Substitutions in a minibinder against gamma-glutamylcyclotransferase

The target is gamma-glutamylcyclotransferase from Acuticoccus.

Target sequence: MTFSVFGYGSLVNRNTLPPHVSAEPVSLKGWRRAWRASSVAHAGGVCALSVVPGDDTIEGLLVTFDDDYRPVIDAREYRYDALAAEALGAGALIFRANAEADRFGDAGNPVHLSYVDVVIQGFLREFGEAGVERFMATTDGWHVPILDDRAAPRYPRAQQLTENERDLSDRMLRMVDATFMSTDEALP

Starting binder sequence: NLDDDNLSDAEVMALYLKLMKPVSKRMAKMKSDKDVERYLKQVAGKIKNKKLRKAMEEFIKELFG

In silico complex, binder last:
Amino acid sequence: MTFSVFGYGSLVNRNTLPPHVSAEPVSLKGWRRAWRASSVAHAGGVCALSVVPGDDTIEGLLVTFDDDYRPVIDAREYRYDALAAEALGAGALIFRANAEADRFGDAGNPVHLSYVDVVIQGFLREFGEAGVERFMATTDGWHVPILDDRAAPRYPRAQQLTENERDLSDRMLRMVDATFMSTDEALP
Amino acid sequence: NLDDDNLSDAEVMALYLKLMKPVSKRMAKMKSDKDVERYLKQVAGKIKNKKLRKAMEEFIKELFG
Repeated sequence: MTFSVFGYGSLVNRNTLPPHVSAEPVSLKGWRRAWRASSVAHAGGVCALSVVPGDDTIEGLLVTFDDDYRPVIDAREYRYDALAAEALGAGALIFRANAEADRFGDAGNPVHLSYVDVVIQGFLREFGEAGVERFMATTDGWHVPILDDRAAPRYPRAQQLTENERDLSDRMLRMVDATFMSTDEALP
Repeated sequence: NLDDDNLSDAEVMALYLKLMKPVSKRMAKMKSDKDVERYLKQVAGKIKNKKLRKAMEEFIKELFG
């Protein structure tokens, strides 16, 4: 037996996927992405993507796992609650930041640029440049500071970027008026 | 048996999945990422089977670098 996870962030990038049965591009109505999975209230934290209810359709990757793998997925998503994504079939899940993590990031819990790059690379590969534009448009929280960690990526599953991929990520972040922190401004 | 170096890859995977059930539940109760990382390193340090310990260490690396 199997279960599926709707990947809407790093799980859209096939290079980040753990062992899985299948992965297919899909869309899901009724949600937006948001920079609302913050690790702690203290400085030195990190902010990752979550979802919020909204009058939008978001694209993602439906990743199917063997049921036996569920504890590993739960462990990876320990800052999230698993919710049913019934529109994507029986056993389909979407992970949303739990009560401990559900708040916009800030300077103490910045978004890591290395993480944004991985997500944008994933959307580019699955949905093209227009898909990256839709990712940007359906994601709330671009006001959250972004830690520029490209020289020494802090995201554990950071990917190598081509010049074109880096330029695309930079252009998209300019379009949303992103603000950046240097590693000198962030706690370790 | 977490000590048995003669385990097949399939047996190691089965033990890993079994181990991760209580581990994931403990992780969900912790308030900070540093406490989670410390806990997982302690779990890995108690594993004597080399392949199973490596699977846990790889999991830790995927979370924290």

All structures and binding outcomes here are computed predictions, not measurements.

1. In helix 1, binder Tyr16 rests on target Val72, and Leu17 on target Tyr69. What affinity change is expected from Y16N with L17V? Result: A decrease. Val17 still meets Tyr69, but Asn16 only grazes Val72. A small polar amide probably covers this hydrophobic spot poorly.

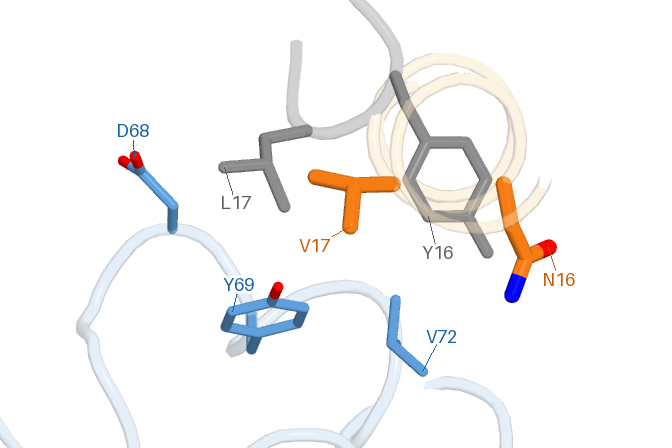
Y16N and L17V beside target Asp68, Tyr69 and Val72, with old side chains gray, new ones orange and target residues blue. These views use one predicted model apiece and draw its polar contacts as dashes; the text goes by what most predictions agree on, which may be fewer bonds.

2. Binder Tyr16 touches target Val72, loop residue Lys31 pairs with target Glu100, and Leu63 in helix 3 lies against target Arg76. Are Y16I, K31S and L63I predicted to impair binding? Result: Yes, severely. Ile16 has no lasting contact, the salt bridge disappears, and Ile63 merely brushes target Ala75 and Tyr78. Any of these losses could contribute.

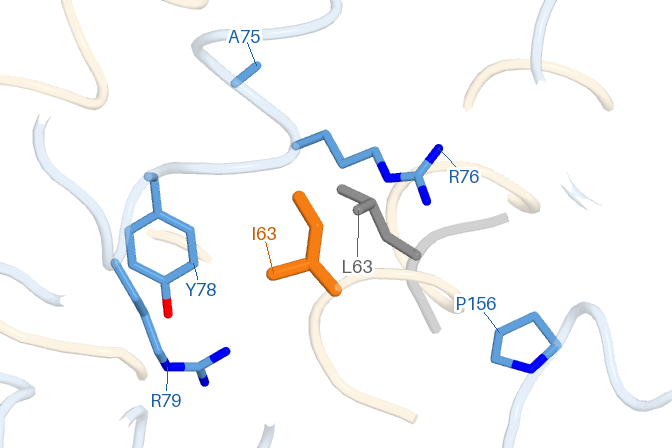
L63I near target Ala75, Arg76 and Tyr78.

3. Binder Ser24, Met27 and Phe59 surround target Ala75 and between them reach target Pro71, Asp74, Arg76 and Tyr78. Is modelled binding better, worse or the same with S24A, M27Q and F59Y? Result: Far worse. The binder cannot be placed reliably, so contacts offer no explanation. Added polarity at 27 and 59 may disturb hydrophobic packing.

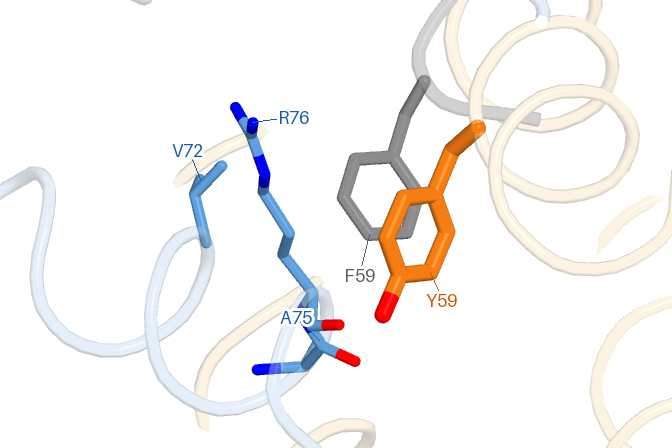
F59Y near target Val72, Ala75 and Arg76.

4. Binder Leu17 touches target Tyr69, while Lys34 in helix 2 has no steady partner. How should L17T with K34E change predicted affinity? Result: It increases, and this mutant becomes the best design so far. Thr17 meets target Asp68 as well as Tyr69. Glu34 settles against target Ala41 and His42, hydrogen bonding to the His42 backbone. A carboxylate can accept such a bond where lysine cannot, though either substitution could supply the gain.

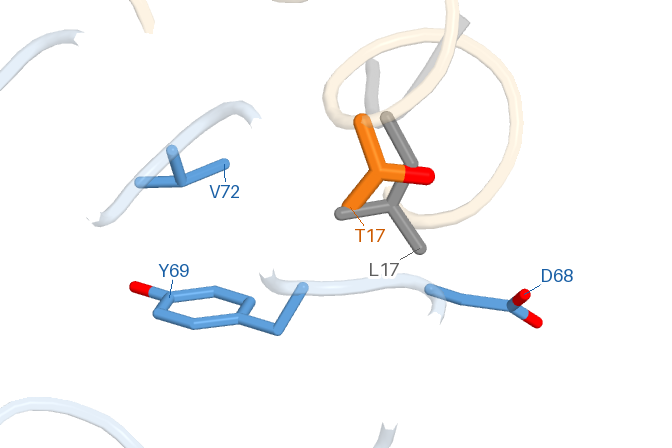
L17T beside target Asp68, Tyr69 and Val72.

5. Binder Glu34 holds target Ala41 and His42, and terminal Gly65 skims target Pro156. Do E34Q and G65A impair computed binding? Result: No, it stays about level, and neither is kept. Gln34 only grazes target Val40, but Ala65 rests on Pro156 and binder Phe64 makes a backbone hydrogen bond with His42. The gains may offset the losses.

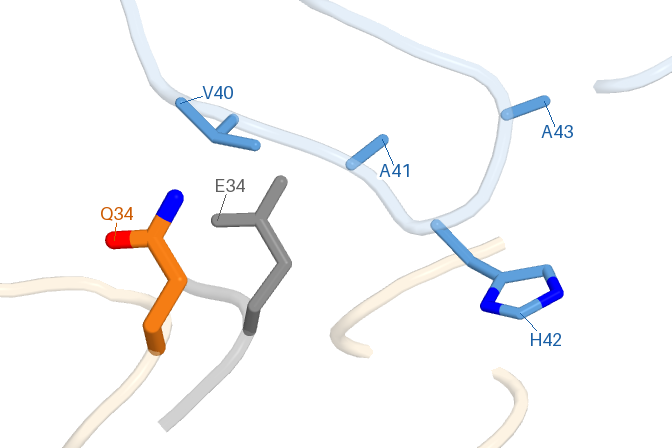
E34Q beside target Val40, Ala41, His42 and Ala43.

6. Binder Met27 in helix 1 touches target Ala75 and Tyr78, while Phe59 in helix 3 covers target Ala75 and Arg76. Is M27K with F59P predicted to bind better than, worse than or like the best design so far? Result: Far worse. No dependable arrangement emerges. Proline probably disrupts helix 3, and lysine brings charge to a largely nonpolar contact.

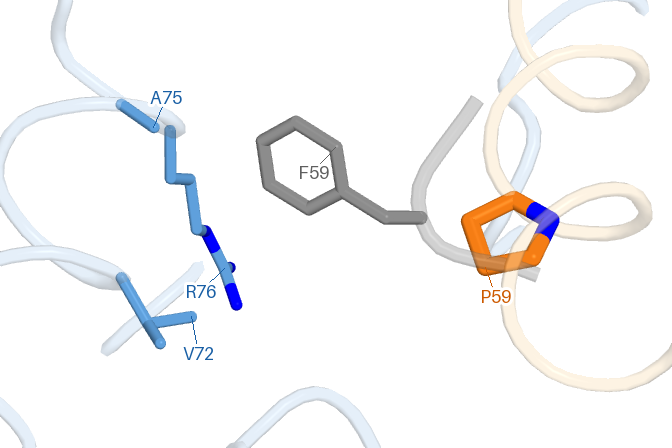
F59P overlaid on the earlier pose, with target Val72, Ala75 and Arg76.

7. Along helix 1, binder Tyr16 meets target Val72, Ser24 meets target Asp74 and Ala75, and Ala28 skims target Tyr78. What is the expected affinity change for Y16M, S24I and A28E? Result: A large decrease. Ile24 adds target Pro71, but Met16 and Glu28 find no steady partners, and binder Thr17 and Met20 lose target Tyr69 and Val72, respectively. Extra bulk at 24 may lift the helix, compounding the loss of the ring at 16.

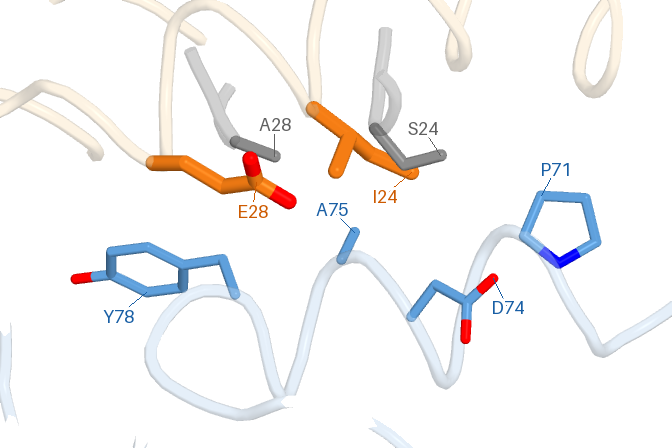
S24I and A28E near target Pro71, Asp74, Ala75 and Tyr78.

8. Binder Glu34 bonds to target His42, Phe59 covers target Ala75 and Arg76, and Phe64 brushes target Tyr78 and Pro156. Do E34R, F59L and F64I weaken modelled binding? Result: Yes. The binder shifts. Leu59 keeps both partners, but Arg34 scarcely reaches His42 and Ile64 makes only glancing contacts. The lost hydrogen bond and aromatic surface may both matter.

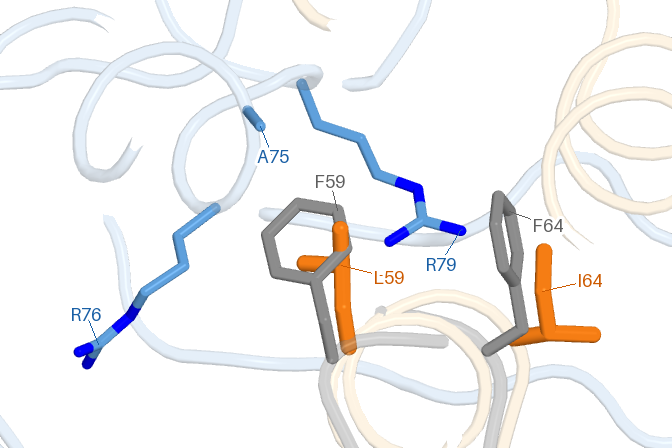
F59L and F64I near target Ala75, Arg76 and Arg79, with the old binder overlaid on the new pose.

9. Binder Met20 in helix 1 lies on target Pro71 and Val72, and Leu63 on target Arg76 and Tyr78. Do M20N and L63S leave predicted binding better, worse or the same? Result: Much worse. The complex has no reliable placement. Two small polar residues probably remove too much hydrophobic surface.

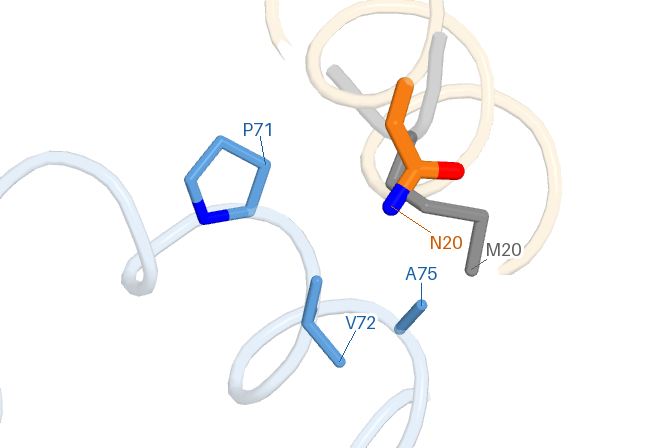
M20N overlaid on the earlier pose, with target Pro71, Val72 and Ala75.

10. Binder loop residues Lys31 and Ser32 lightly touch target Val40 and Arg79, while Phe59 covers target Ala75 and Arg76. What affinity change is expected from K31A, S32R and F59L? Result: A decrease. Ala31 grazes target Glu100, Arg32 has no lasting contact, and binder Met30 loses its backbone hydrogen bond to Arg79. Leu59 retains its partners but may fill the space less well than a ring.

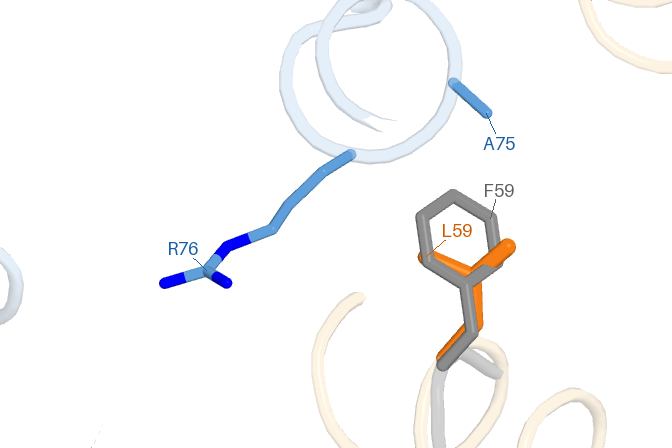
F59L near target Ala75 and Arg76, with the old binder overlaid on the new pose.

11. Binder Met13 in helix 1 touches target Tyr69, while Phe59 and Leu63 together cover target Ala75, Arg76 and Tyr78. Are M13F, F59L and L63F predicted to impair binding? Result: Yes, greatly. The binder moves, and Leu59 loses Ala75, although Phe13 adds target Pro19 and Phe63 keeps its neighbors. A ring at 63 apparently does not replace one at 59 here.

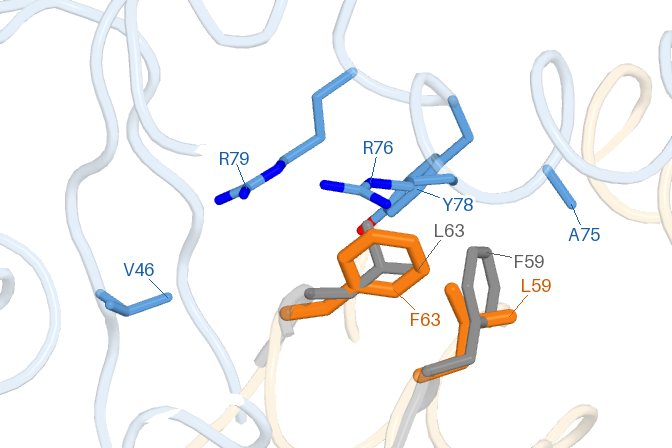
L63F and F59L near target Ala75, Arg76 and Tyr78, with the old binder overlaid on the new pose.

12. Binder Met20 rests on target Pro71 and Val72, and Ser32 skims target Val40, His42 and Arg79. Is computed binding better, worse or the same with M20I and S32M? Result: About the same, and neither is kept. Ile20 adds target Ala75, and Met32 lies along target Val40, Ala41 and His42. However, binder Thr17 trades target Asp68 and Tyr69 for Pro71, perhaps cancelling the benefit.

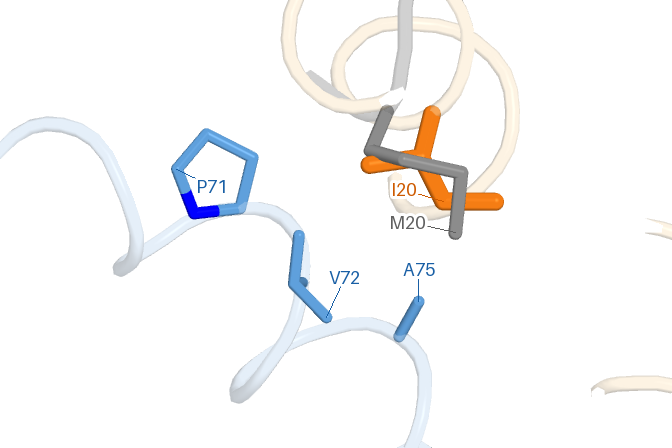
M20I beside target Pro71, Val72 and Ala75.

13. Binder Lys21 touches target Pro71, Glu62 forms a salt bridge with target Arg157, and Leu63 meets target Arg76 and Tyr78. How is affinity expected to change with K21Q, E62Q and L63H? Result: It falls. Gln21 keeps Pro71, Gln62 moves to target Pro156, and His63 retains only Arg76. Losing the charge pair and some nonpolar contact plausibly explains the drop.

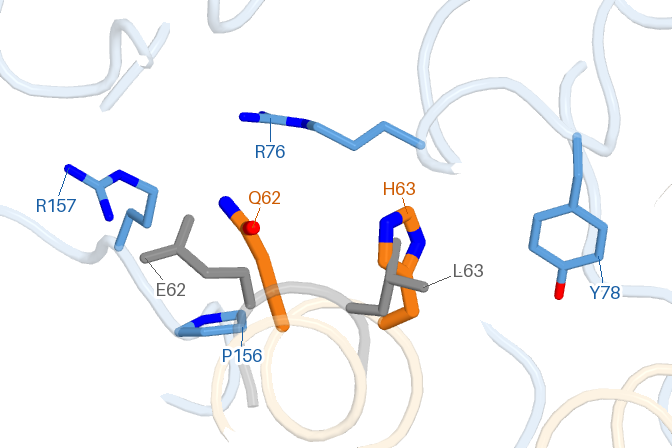
E62Q and L63H near target Arg76, Tyr78, Pro156 and Arg157.

14. Binder Lys21 touches target Pro71, Met27 meets target Ala75 and Tyr78, and Gln42 in helix 2 has no steady partner. Do K21I, M27V and Q42E impair predicted binding? Result: No, they improve it, giving a new best design so far. Ile21 and Val27 keep the same partners, and Glu42 still has none. Binder Ser24, Phe59 and Phe64 gain packing against target Pro71, Val72 and Tyr78, respectively. Compact hydrophobic residues may let the helices seat more closely, though no substitution is tested alone.

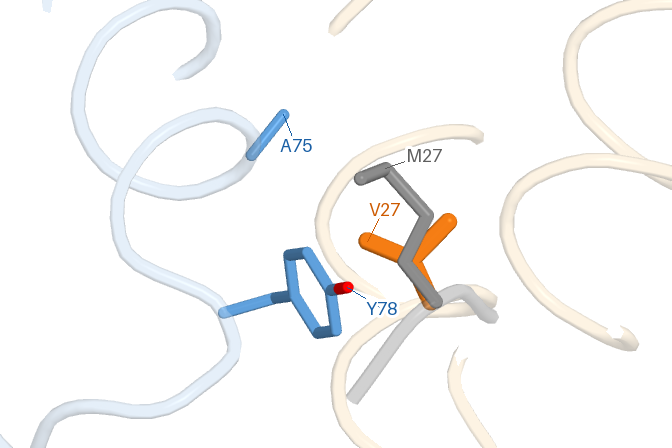
M27V beside target Ala75 and Tyr78.

15. Binder Glu34 bonds to the backbone of target His42 and Ala43, Phe59 covers target Val72, Ala75 and Arg76, and Leu63 also meets Arg76. Is modelled binding better, worse or the same with E34L, F59Y and L63E? Result: Far worse. No trustworthy pose appears. Leucine cannot make glutamate's side-chain hydrogen bonds, and added polarity probably suits this face of helix 3 poorly.

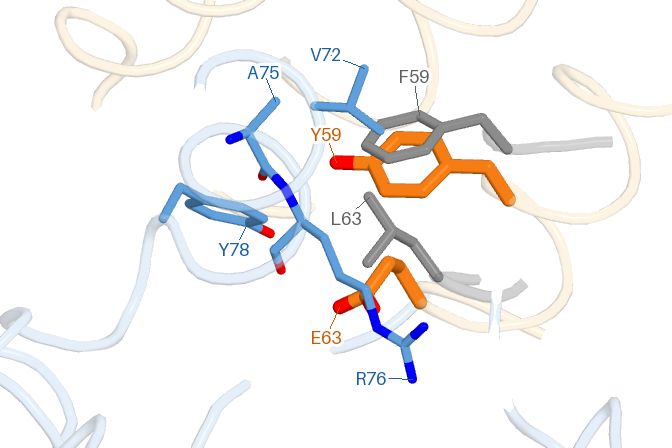
F59Y and L63E near target Val72, Ala75, Arg76 and Tyr78.

16. Binder Asp33 in helix 2 hydrogen bonds with target Val40 and Tyr78 and pairs with target Arg79. Binder Val27 meets target Ala75 and Tyr78, and Lys61 grazes target Pro156. What affinity change is expected from V27G, D33M and K61V? Result: A large decrease. The binder's placement becomes uncertain. Methionine probably dismantles the polar network, while glycine removes packing and may loosen helix 1.

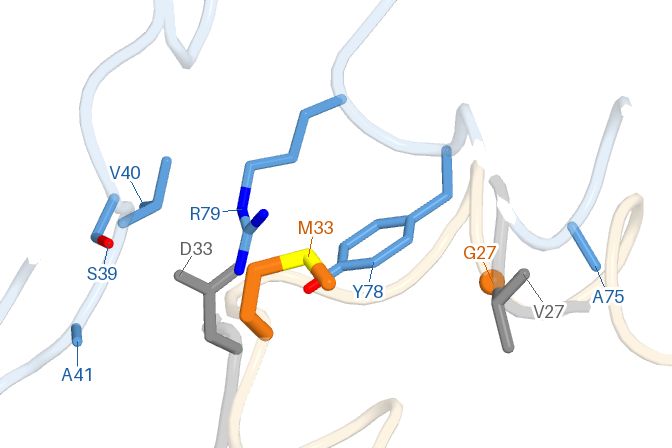
D33M and V27G overlaid on the earlier pose, with target Val40, Ala75, Tyr78 and Arg79.

The best design overall carries L17T and K34E from mutant 4 and K21I, M27V and Q42E from mutant 14. It is predicted to bind better than the start, with a confidently modelled interface.

Final binder sequence: NLDDDNLSDAEVMALYTKLMIPVSKRVAKMKSDEDVERYLKEVAGKIKNKKLRKAMEEFIKELFG

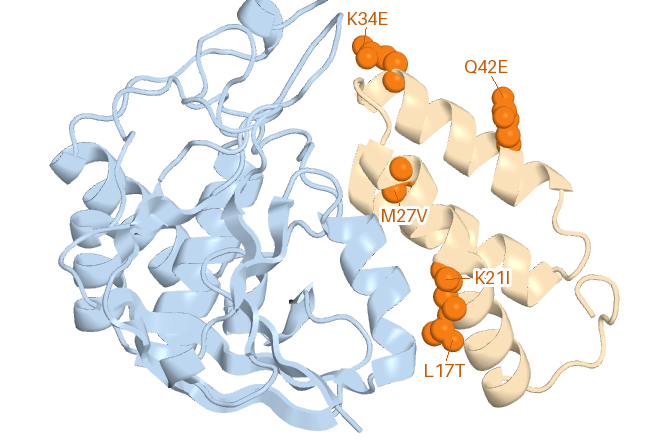
The final complex, with the target pale blue, the binder pale orange and side chains that differ from the start as orange spheres.

The predictions favor a mostly hydrophobic face against the target stretch from Asp68 to Tyr78. On the binder, that means aromatic Tyr16 and Phe59, leucine at 63, methionine or isoleucine at 20, compact hydrophobic residues at 21 and 27, and small ones at 17 and 24. Acidic residues suit the neighboring target loops: binder Asp33 for target Val40, Tyr78 and Arg79, binder Glu62 near target Arg157, and binder Glu34 for the backbone of target His42 and Ala43, although glutamine at 34 is tolerated alongside G65A.

The predictions argue against replacing binder Tyr16, Asp33, Phe59 or Leu63, putting polar residues at 20 or 27, or introducing proline or glycine into the contacting helices. Because every mutant combines substitutions, these single-position preferences remain inferences.